Student: How can a minibinder grip bacterial lactoylglutathione lyase at a site where greasy side chains lie among charged groups and exposed backbone, all of which water competes for?

The target is MKLEHVAIWTTDLERLKAYYTTYFLGVPNQKYTNPNTLFQSYFLTFGSGARLELMSKPEIPVNNNDTIDRQHLGIIHLAFGVPTKADVDQMALKLQTAGFKILRGPRITGDGYYEFETLDPDNNRIEVTTLA

The starting binder, 78 residues long, is KLNVESKLVRAFISLSAYIVEDYAEAKKKGDKQDMKDARDFFRAFEKSDDPNIKLVAKLAKNSSSVEDFEKKLKKAQQ

Computed backbone of the complex, before any changes:
Amino acid sequence: MKLEHVAIWTTDLERLKAYYTTYFLGVPNQKYTNPNTLFQSYFLTFGSGARLELMSKPEIPVNNNDTIDRQHLGIIHLAFGVPTKADVDQMALKLQTAGFKILRGPRITGDGYYEFETLDPDNNRIEVTTLA
Amino acid sequence: KLNVESKLVRAFISLSAYIVEDYAEAKKKGDKQDMKDARDFFRAFEKSDDPNIKLVAKLAKNSSSVEDFEKKLKKAQQ
Repeated sequence: MKLEHVAIWTTDLERLKAYYTTYFLGVPNQKYTNPNTLFQSYFLTFGSGARLELMSKPEIPVNNNDTIDRQHLGIIHLAFGVPTKADVDQMALKLQTAGFKILRGPRITGDGYYEFETLDPDNNRIEVTTLA
Repeated sequence: KLNVESKLVRAFISLSAYIVEDYAEAKKKGDKQDMKDARDFFRAFEKSDDPNIKLVAKLAKNSSSVEDFEKKLKKAQQ
């Protein structure tokens, strides 16, 4: 058994797809559209491992959880592994250059990873991490 | 002389200011590992082929606070 994918709702499917394809090298499939419900989705592949499903549909309620200053029960973040400490550093600079804030790090964690945190365009928490 | 016209250099300045702030906080707490991580970050960028990135990293590594870093940046642009 393996985790095949995680799914997230978004109000701007193309913006969120562009974020993960541009900065995390996600490879999208062909967009799916249900013409009756107007549901749309992409699956993004990141080398080997779980896929990320991005979904949109009219009238999906907004998430009022404060992911910036507070955390809530449930799924907290997505974590993307990169090969080296230098890759973590370069990723932090690349995201900062594109206008995305770095929330924490880069730093070595108590459990021996080198990582930083950021937010995607929908304020989902993202970790970029490698073994230290 | 530091040239800050490029978006990359300005972004690195902003990121560097954040890391200097982390260093200053780590020093106040006596957190030697976080102090080392901040310094190691700047040492890695002192090896950059971009002379402006290299200079910013050097200035940030030698700064005790964001205010100190900003003062050094202003001087380096003259």

Tutor: It has to cover the grease without stranding polar groups. Binder helix 1 lies along the target's helical A92, L93, Q96 and T97 and the loop beginning at I102, while helix 2 reaches from target D89 to R107 and I108. Every structure and binding outcome here is computed, not measured. Each mutant is compared with the incumbent, the best binder so far.

Student: Binder K7 rests on target T97, F12 on L93, and D37 on R107 and I108, whose backbone it hydrogen-bonds. Does K7->T + F12->I + D37->Y weaken or strengthen predicted binding?

Tutor: It weakens it greatly, leaving no reliable pose. Lost aromatic cover or crowding by tyrosine could be responsible, but the swaps can't be separated.

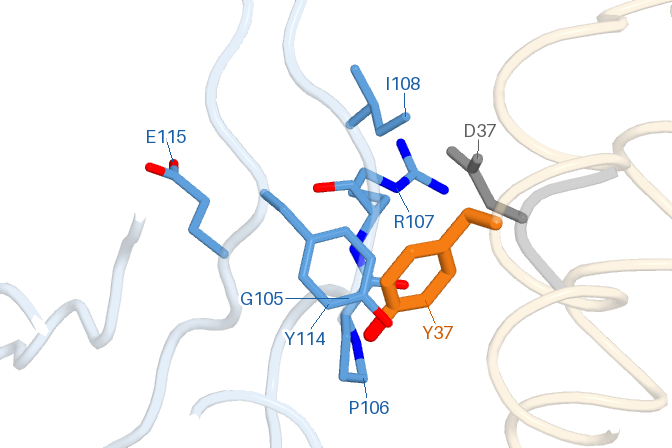
D37->Y overlaid on the earlier pose near target R107, I108 and Y114, with the old side chain gray, the new orange and the target blue. Throughout, dashed lines are the polar contacts of just the one model drawn; only those that persist from model to model count as bonds in the text.

Student: Binder F41 lies against target D89 and P106. How does K7->Q + F41->M, which also alters the T97 contact, change the modelled interaction?

Tutor: It is much diminished, and the placement is uncertain. Flexible methionine may replace a flat ring on proline poorly, though K7->Q could contribute.

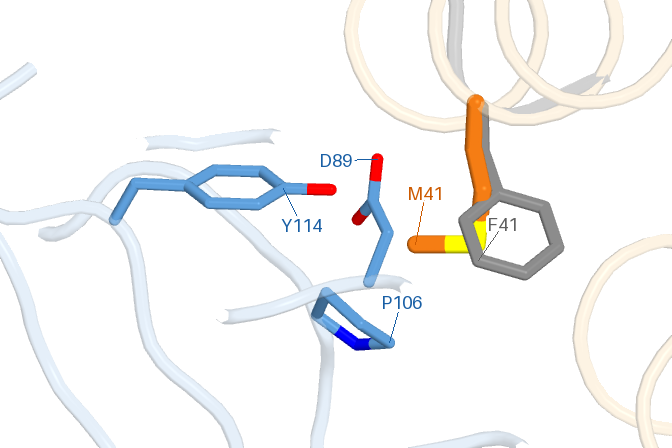
F41->M overlaid on the earlier pose near target D89, P106 and Y114.

Student: Binder L15 nestles among target A92, L93, Q96 and I102, while I19 grazes G105 and P106. Should I expect L15->Y + I19->V to leave binding intact?

Tutor: Expect a change for the worse, with no dependable pose. Tyrosine may fit leucine's niche badly, though it isn't tested alone.

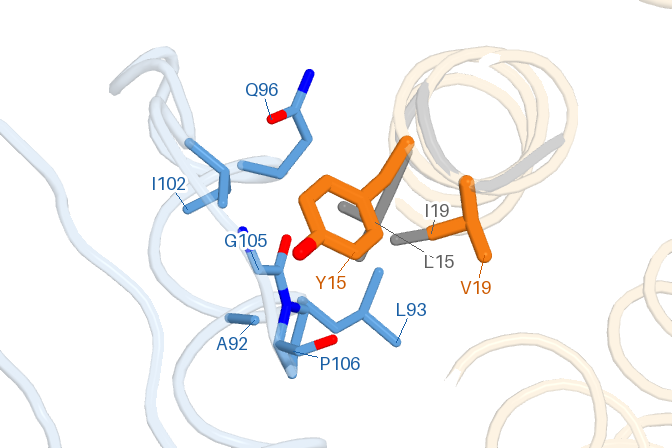
L15->Y + I19->V overlaid on the earlier pose near target A92, L93, I102 and P106.

Student: Binder Y18 touches target I102 and hydrogen-bonds to the backbone of L103, R104 and G105; D34 pairs with R107. How would you categorise Y18->L + D34->Y + F41->V?

Tutor: Strongly affinity-reducing in the prediction, with no settled pose. A hydrogen-bonding group, a charge and the ring on P106 vanish together, and any could matter.

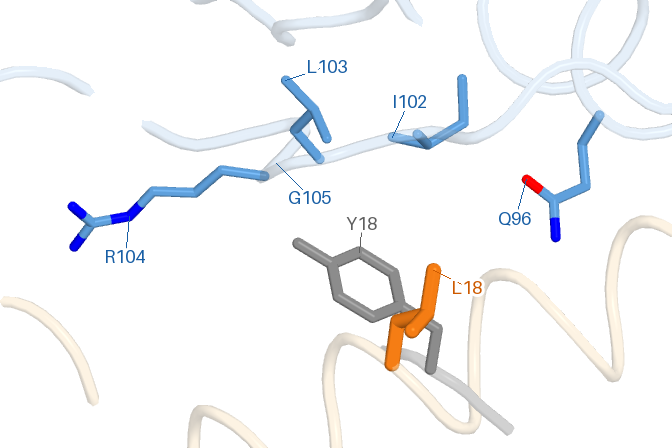
Y18->L beside target I102, L103, R104 and G105.

Student: Binder L8 leans on target L93, which L15 also touches. Does L8->F + L15->A weaken or strengthen computed binding?

Tutor: It weakens it sharply, and no trustworthy pose emerges. Alanine may leave a hollow that a bigger residue two turns away cannot fill.

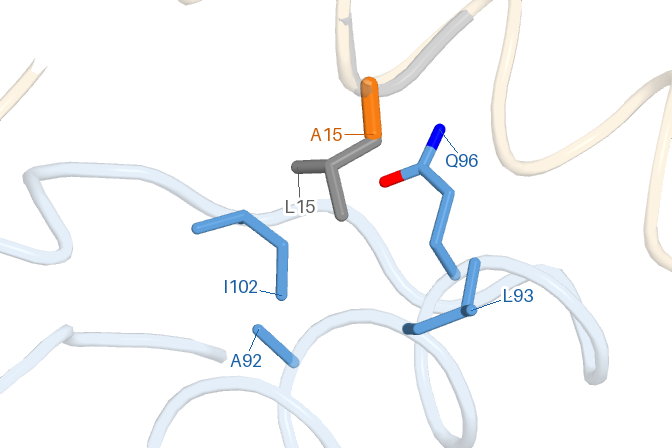
L15->A overlaid on the earlier pose near target A92, L93, Q96 and I102.

Student: Binder S14 brushes target Q96, Y18 holds the I102 loop, and D34 pairs with R107. What does S14->D + Y18->N + D34->E do to the predicted interaction?

Tutor: It enhances it, and this becomes the incumbent. E34 pairs with both target R104 and R107, while D14 only grazes Q96 and N18 only grazes I102. Binder L15 loses Q96 and F45 loses L93. Glutamate's longer reach may help, but no swap can claim sole credit.

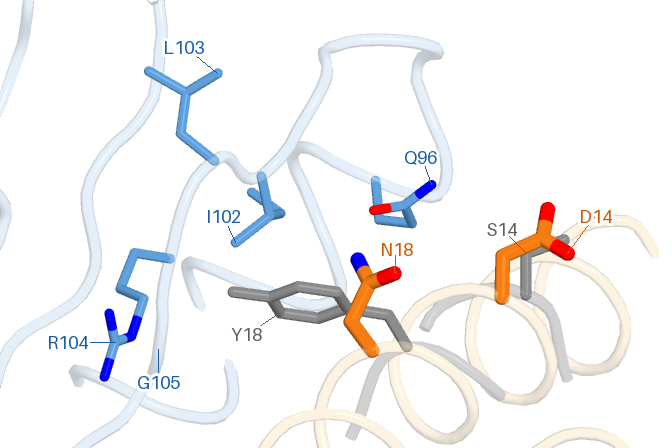
Y18->N + S14->D beside target Q96, I102 and R104.

Student: Binder A11 sits against target Q96 and T97. Should I expect A11->H to change binding?

Tutor: Yes, much for the worse, with no convincing pose. This lone swap suggests the helices approach too closely here to admit a ring.

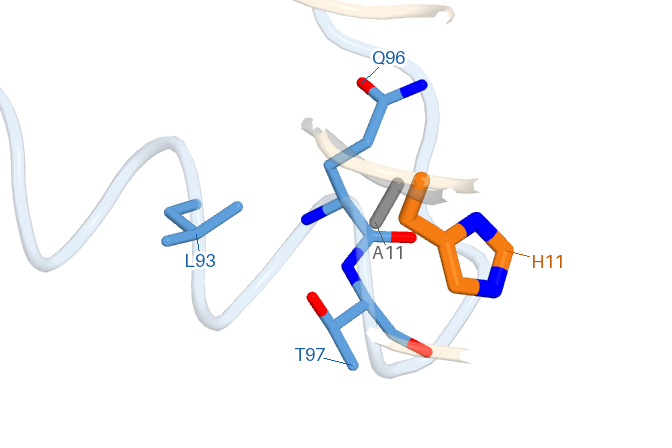
A11->H beside target L93, Q96 and T97.

Student: Binder I19 now rests on target G105, and I53, in helix 3, has no lasting target contact. Which category fits I19->V + I53->V?

Tutor: Predicted affinity-enhancing, so both swaps carry forward. V19 skims target P106, and V53 stays clear of the target. Binder L15 gains P106 and N18 bonds to G105's backbone, although the E34 salt bridge to R104 and D37's backbone bond to I108 disappear. Trimming may let the helix settle differently, which would make tyrosine the likelier problem in L15->Y + I19->V.

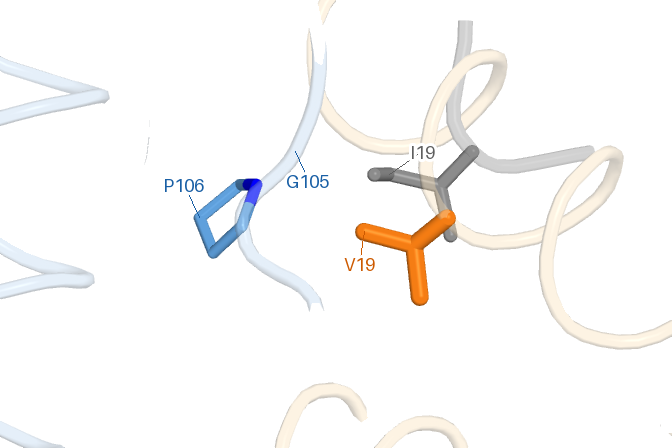
I19->V beside target G105 and P106.

Student: Binder L15 now touches target A92, L93, I102 and P106; Q33 has no steady partner. Does L15->D + Q33->N weaken or strengthen modelled binding?

Tutor: It weakens it severely, leaving the pose unresolved. Burying a carboxylate among nonpolar groups is the likelier cost.

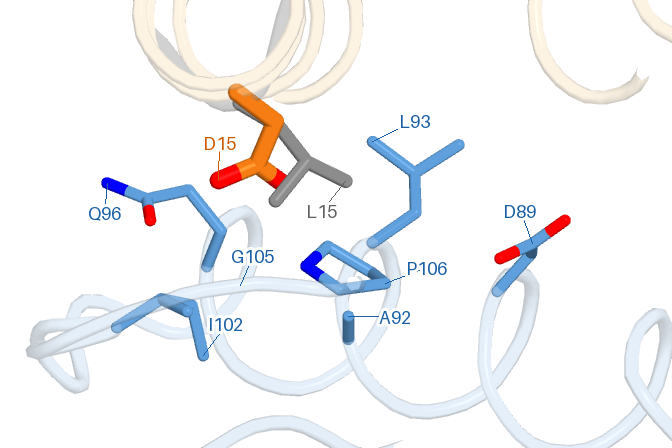
L15->D overlaid on the earlier pose near target A92, L93, I102 and P106.

Student: Binder N18 bonds to target G105's backbone, and E34 just reaches I108. How does N18->R + E34->D alter the computed interaction?

Tutor: It is greatly diminished. R18 keeps that bond and lies against target R104 and G105, while D34 loses steady contact. Binder D37 regains its bond to I108, but L15 loses P106. Arginine may be unwelcome beside positive R104, or the shorter acid may fall short.

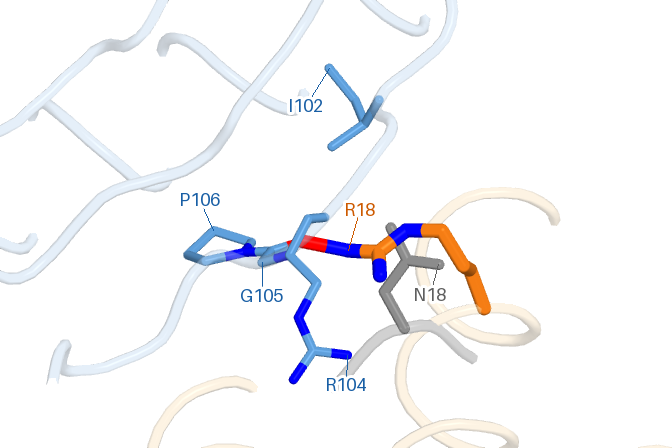
N18->R beside target I102, R104, G105 and P106.

Student: Should I expect A11->L + E34->N, at the contacts with target Q96, T97 and I108, to leave binding intact?

Tutor: No, expect it to be far worse, without a reliable pose. As with histidine, crowding at binder position 11 is plausible, though losing the acid may add to it.

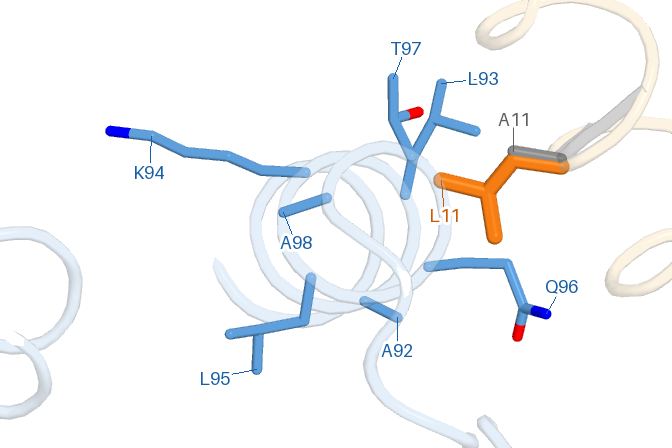
A11->L overlaid on the earlier pose near target L93, Q96 and T97.

Student: Binder F45 covers target D89 and L93, next to L15's niche. How would you categorise L15->R + F45->L?

Tutor: Heavily affinity-reducing by prediction, with the placement in doubt. A long, charged side chain probably suits that greasy niche poorly, and F45->L also removes a ring.

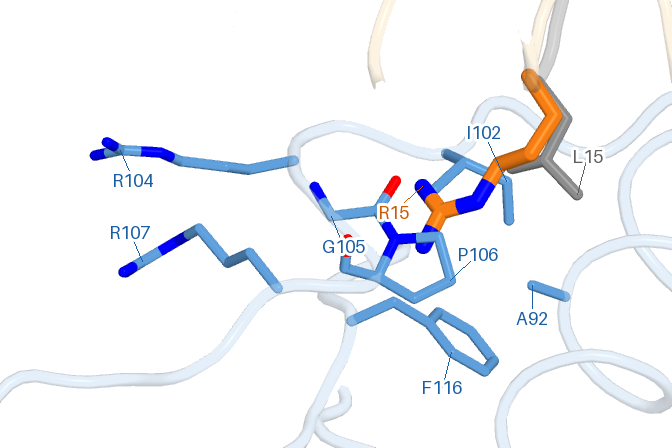
L15->R overlaid on the earlier pose near target A92, I102, R104 and P106.

Student: Does L15->F alone, among target A92, L93, I102 and P106, weaken or strengthen predicted binding?

Tutor: It weakens it markedly, and no firm pose remains. Phenylalanine is nonpolar too, so size and shape apparently matter as well.

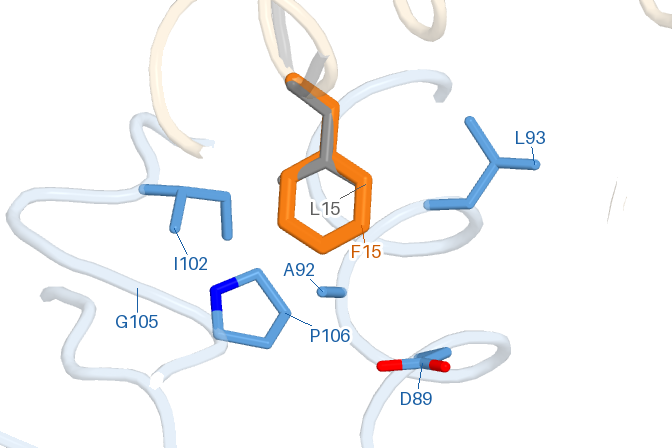
L15->F overlaid on the earlier pose near target A92, L93, I102 and P106.

Student: What does L15->I + E34->R, at that niche and at the edge of target I108, do to the modelled interaction?

Tutor: It diminishes it greatly. I15 touches target A92, L93 and Q96 but not I102 or P106. R34 still just brushes I108, and binder E25 gains a salt bridge to R104. Branching nearer the backbone may cost reach toward the loop, and reversing the charge near target R107 may also hurt.

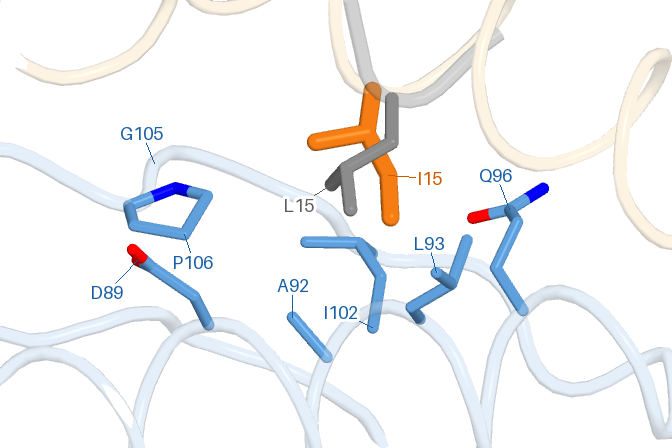
L15->I beside target A92, L93, Q96, I102 and P106.

Student: Binder L8 and L15 both still rest on target L93. Should I expect L8->N + L15->M to change binding?

Tutor: Yes, expect a steep decline, with no credible pose. Asparagine gives up nonpolar cover and methionine lacks leucine's fork; either could be responsible.

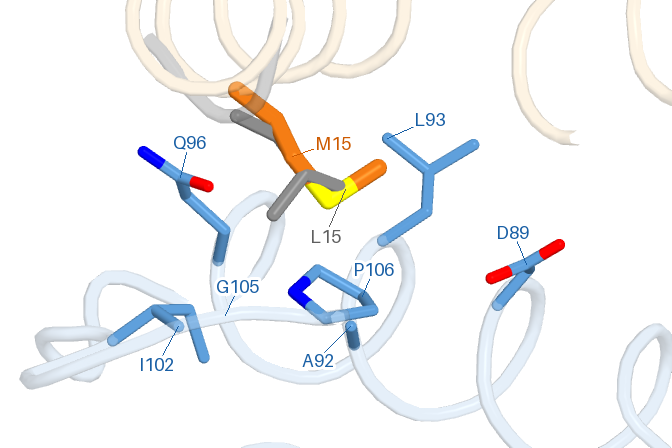
L15->M beside target A92, L93, I102 and P106.

Student: Binder D37 forms a salt bridge with target K85 and touches I108. Which category fits D37->A?

Tutor: Strongly affinity-enhancing in the prediction, making it the incumbent. A37 keeps the I108 contact without the salt bridge. Shedding water from a carboxylate beside isoleucine may cost more than the ion pair repays. Alanine also favors a helix and takes little room, unlike the tyrosine tried earlier.

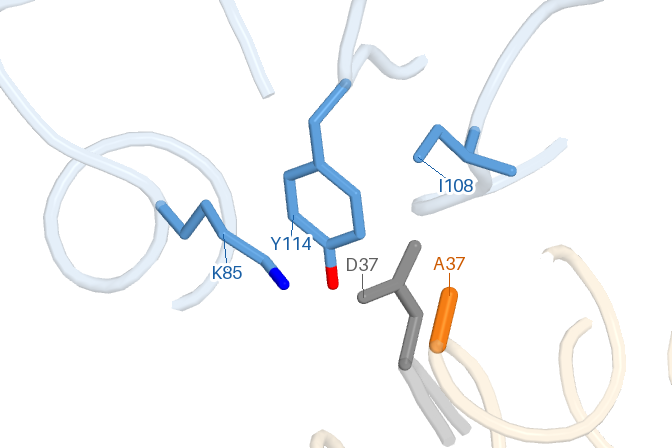
D37->A beside target K85, I108 and Y114.

Student: Which binder is best overall?

Tutor: The one carrying S14->D + Y18->N + I19->V + D34->E + D37->A + I53->V. Its predicted binding is far better than the starting binder's, and its interface is modelled with confidence.

Its sequence is KLNVESKLVRAFIDLSANVVEDYAEAKKKGDKQEMKAARDFFRAFEKSDDPNVKLVAKLAKNSSSVEDFEKKLKKAQQ

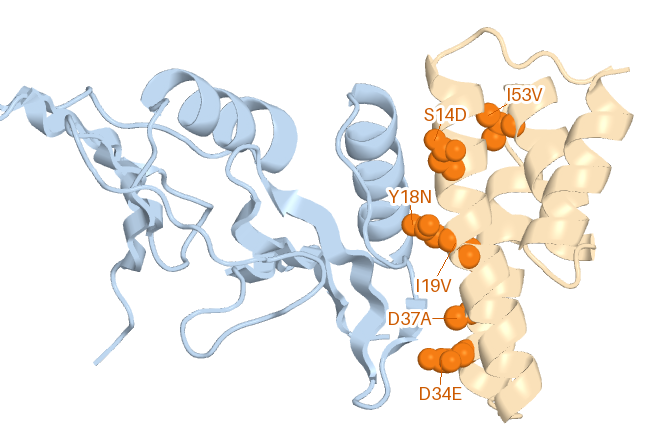
The whole final complex, target pale blue and binder pale orange, with side chains that differ from the start as orange spheres.

Student: What does this target want from a binder?

Tutor: The predictions favor leucine at binder position 15, spanning target A92, L93, I102 and P106, and small alanines at 11, against Q96 and T97, and at 37, against I108. Lone swaps support those three choices. Around them, binder L8, F12 and F45 cover target L93, and F41 lies on D89 and P106, although these are only changed alongside other residues.

At the rim, the favored design is polar: binder E34 pairs with target R107, D22 pairs with R104, N18 bonds to I102's backbone, and D14 touches Q96. The predictions argue against bulk at 11, a charged or reshaped side chain at 15, and aspartate at 37, even with a salt bridge. More tentatively, they discourage placing arginine at 18 or 34, facing the target's own arginines.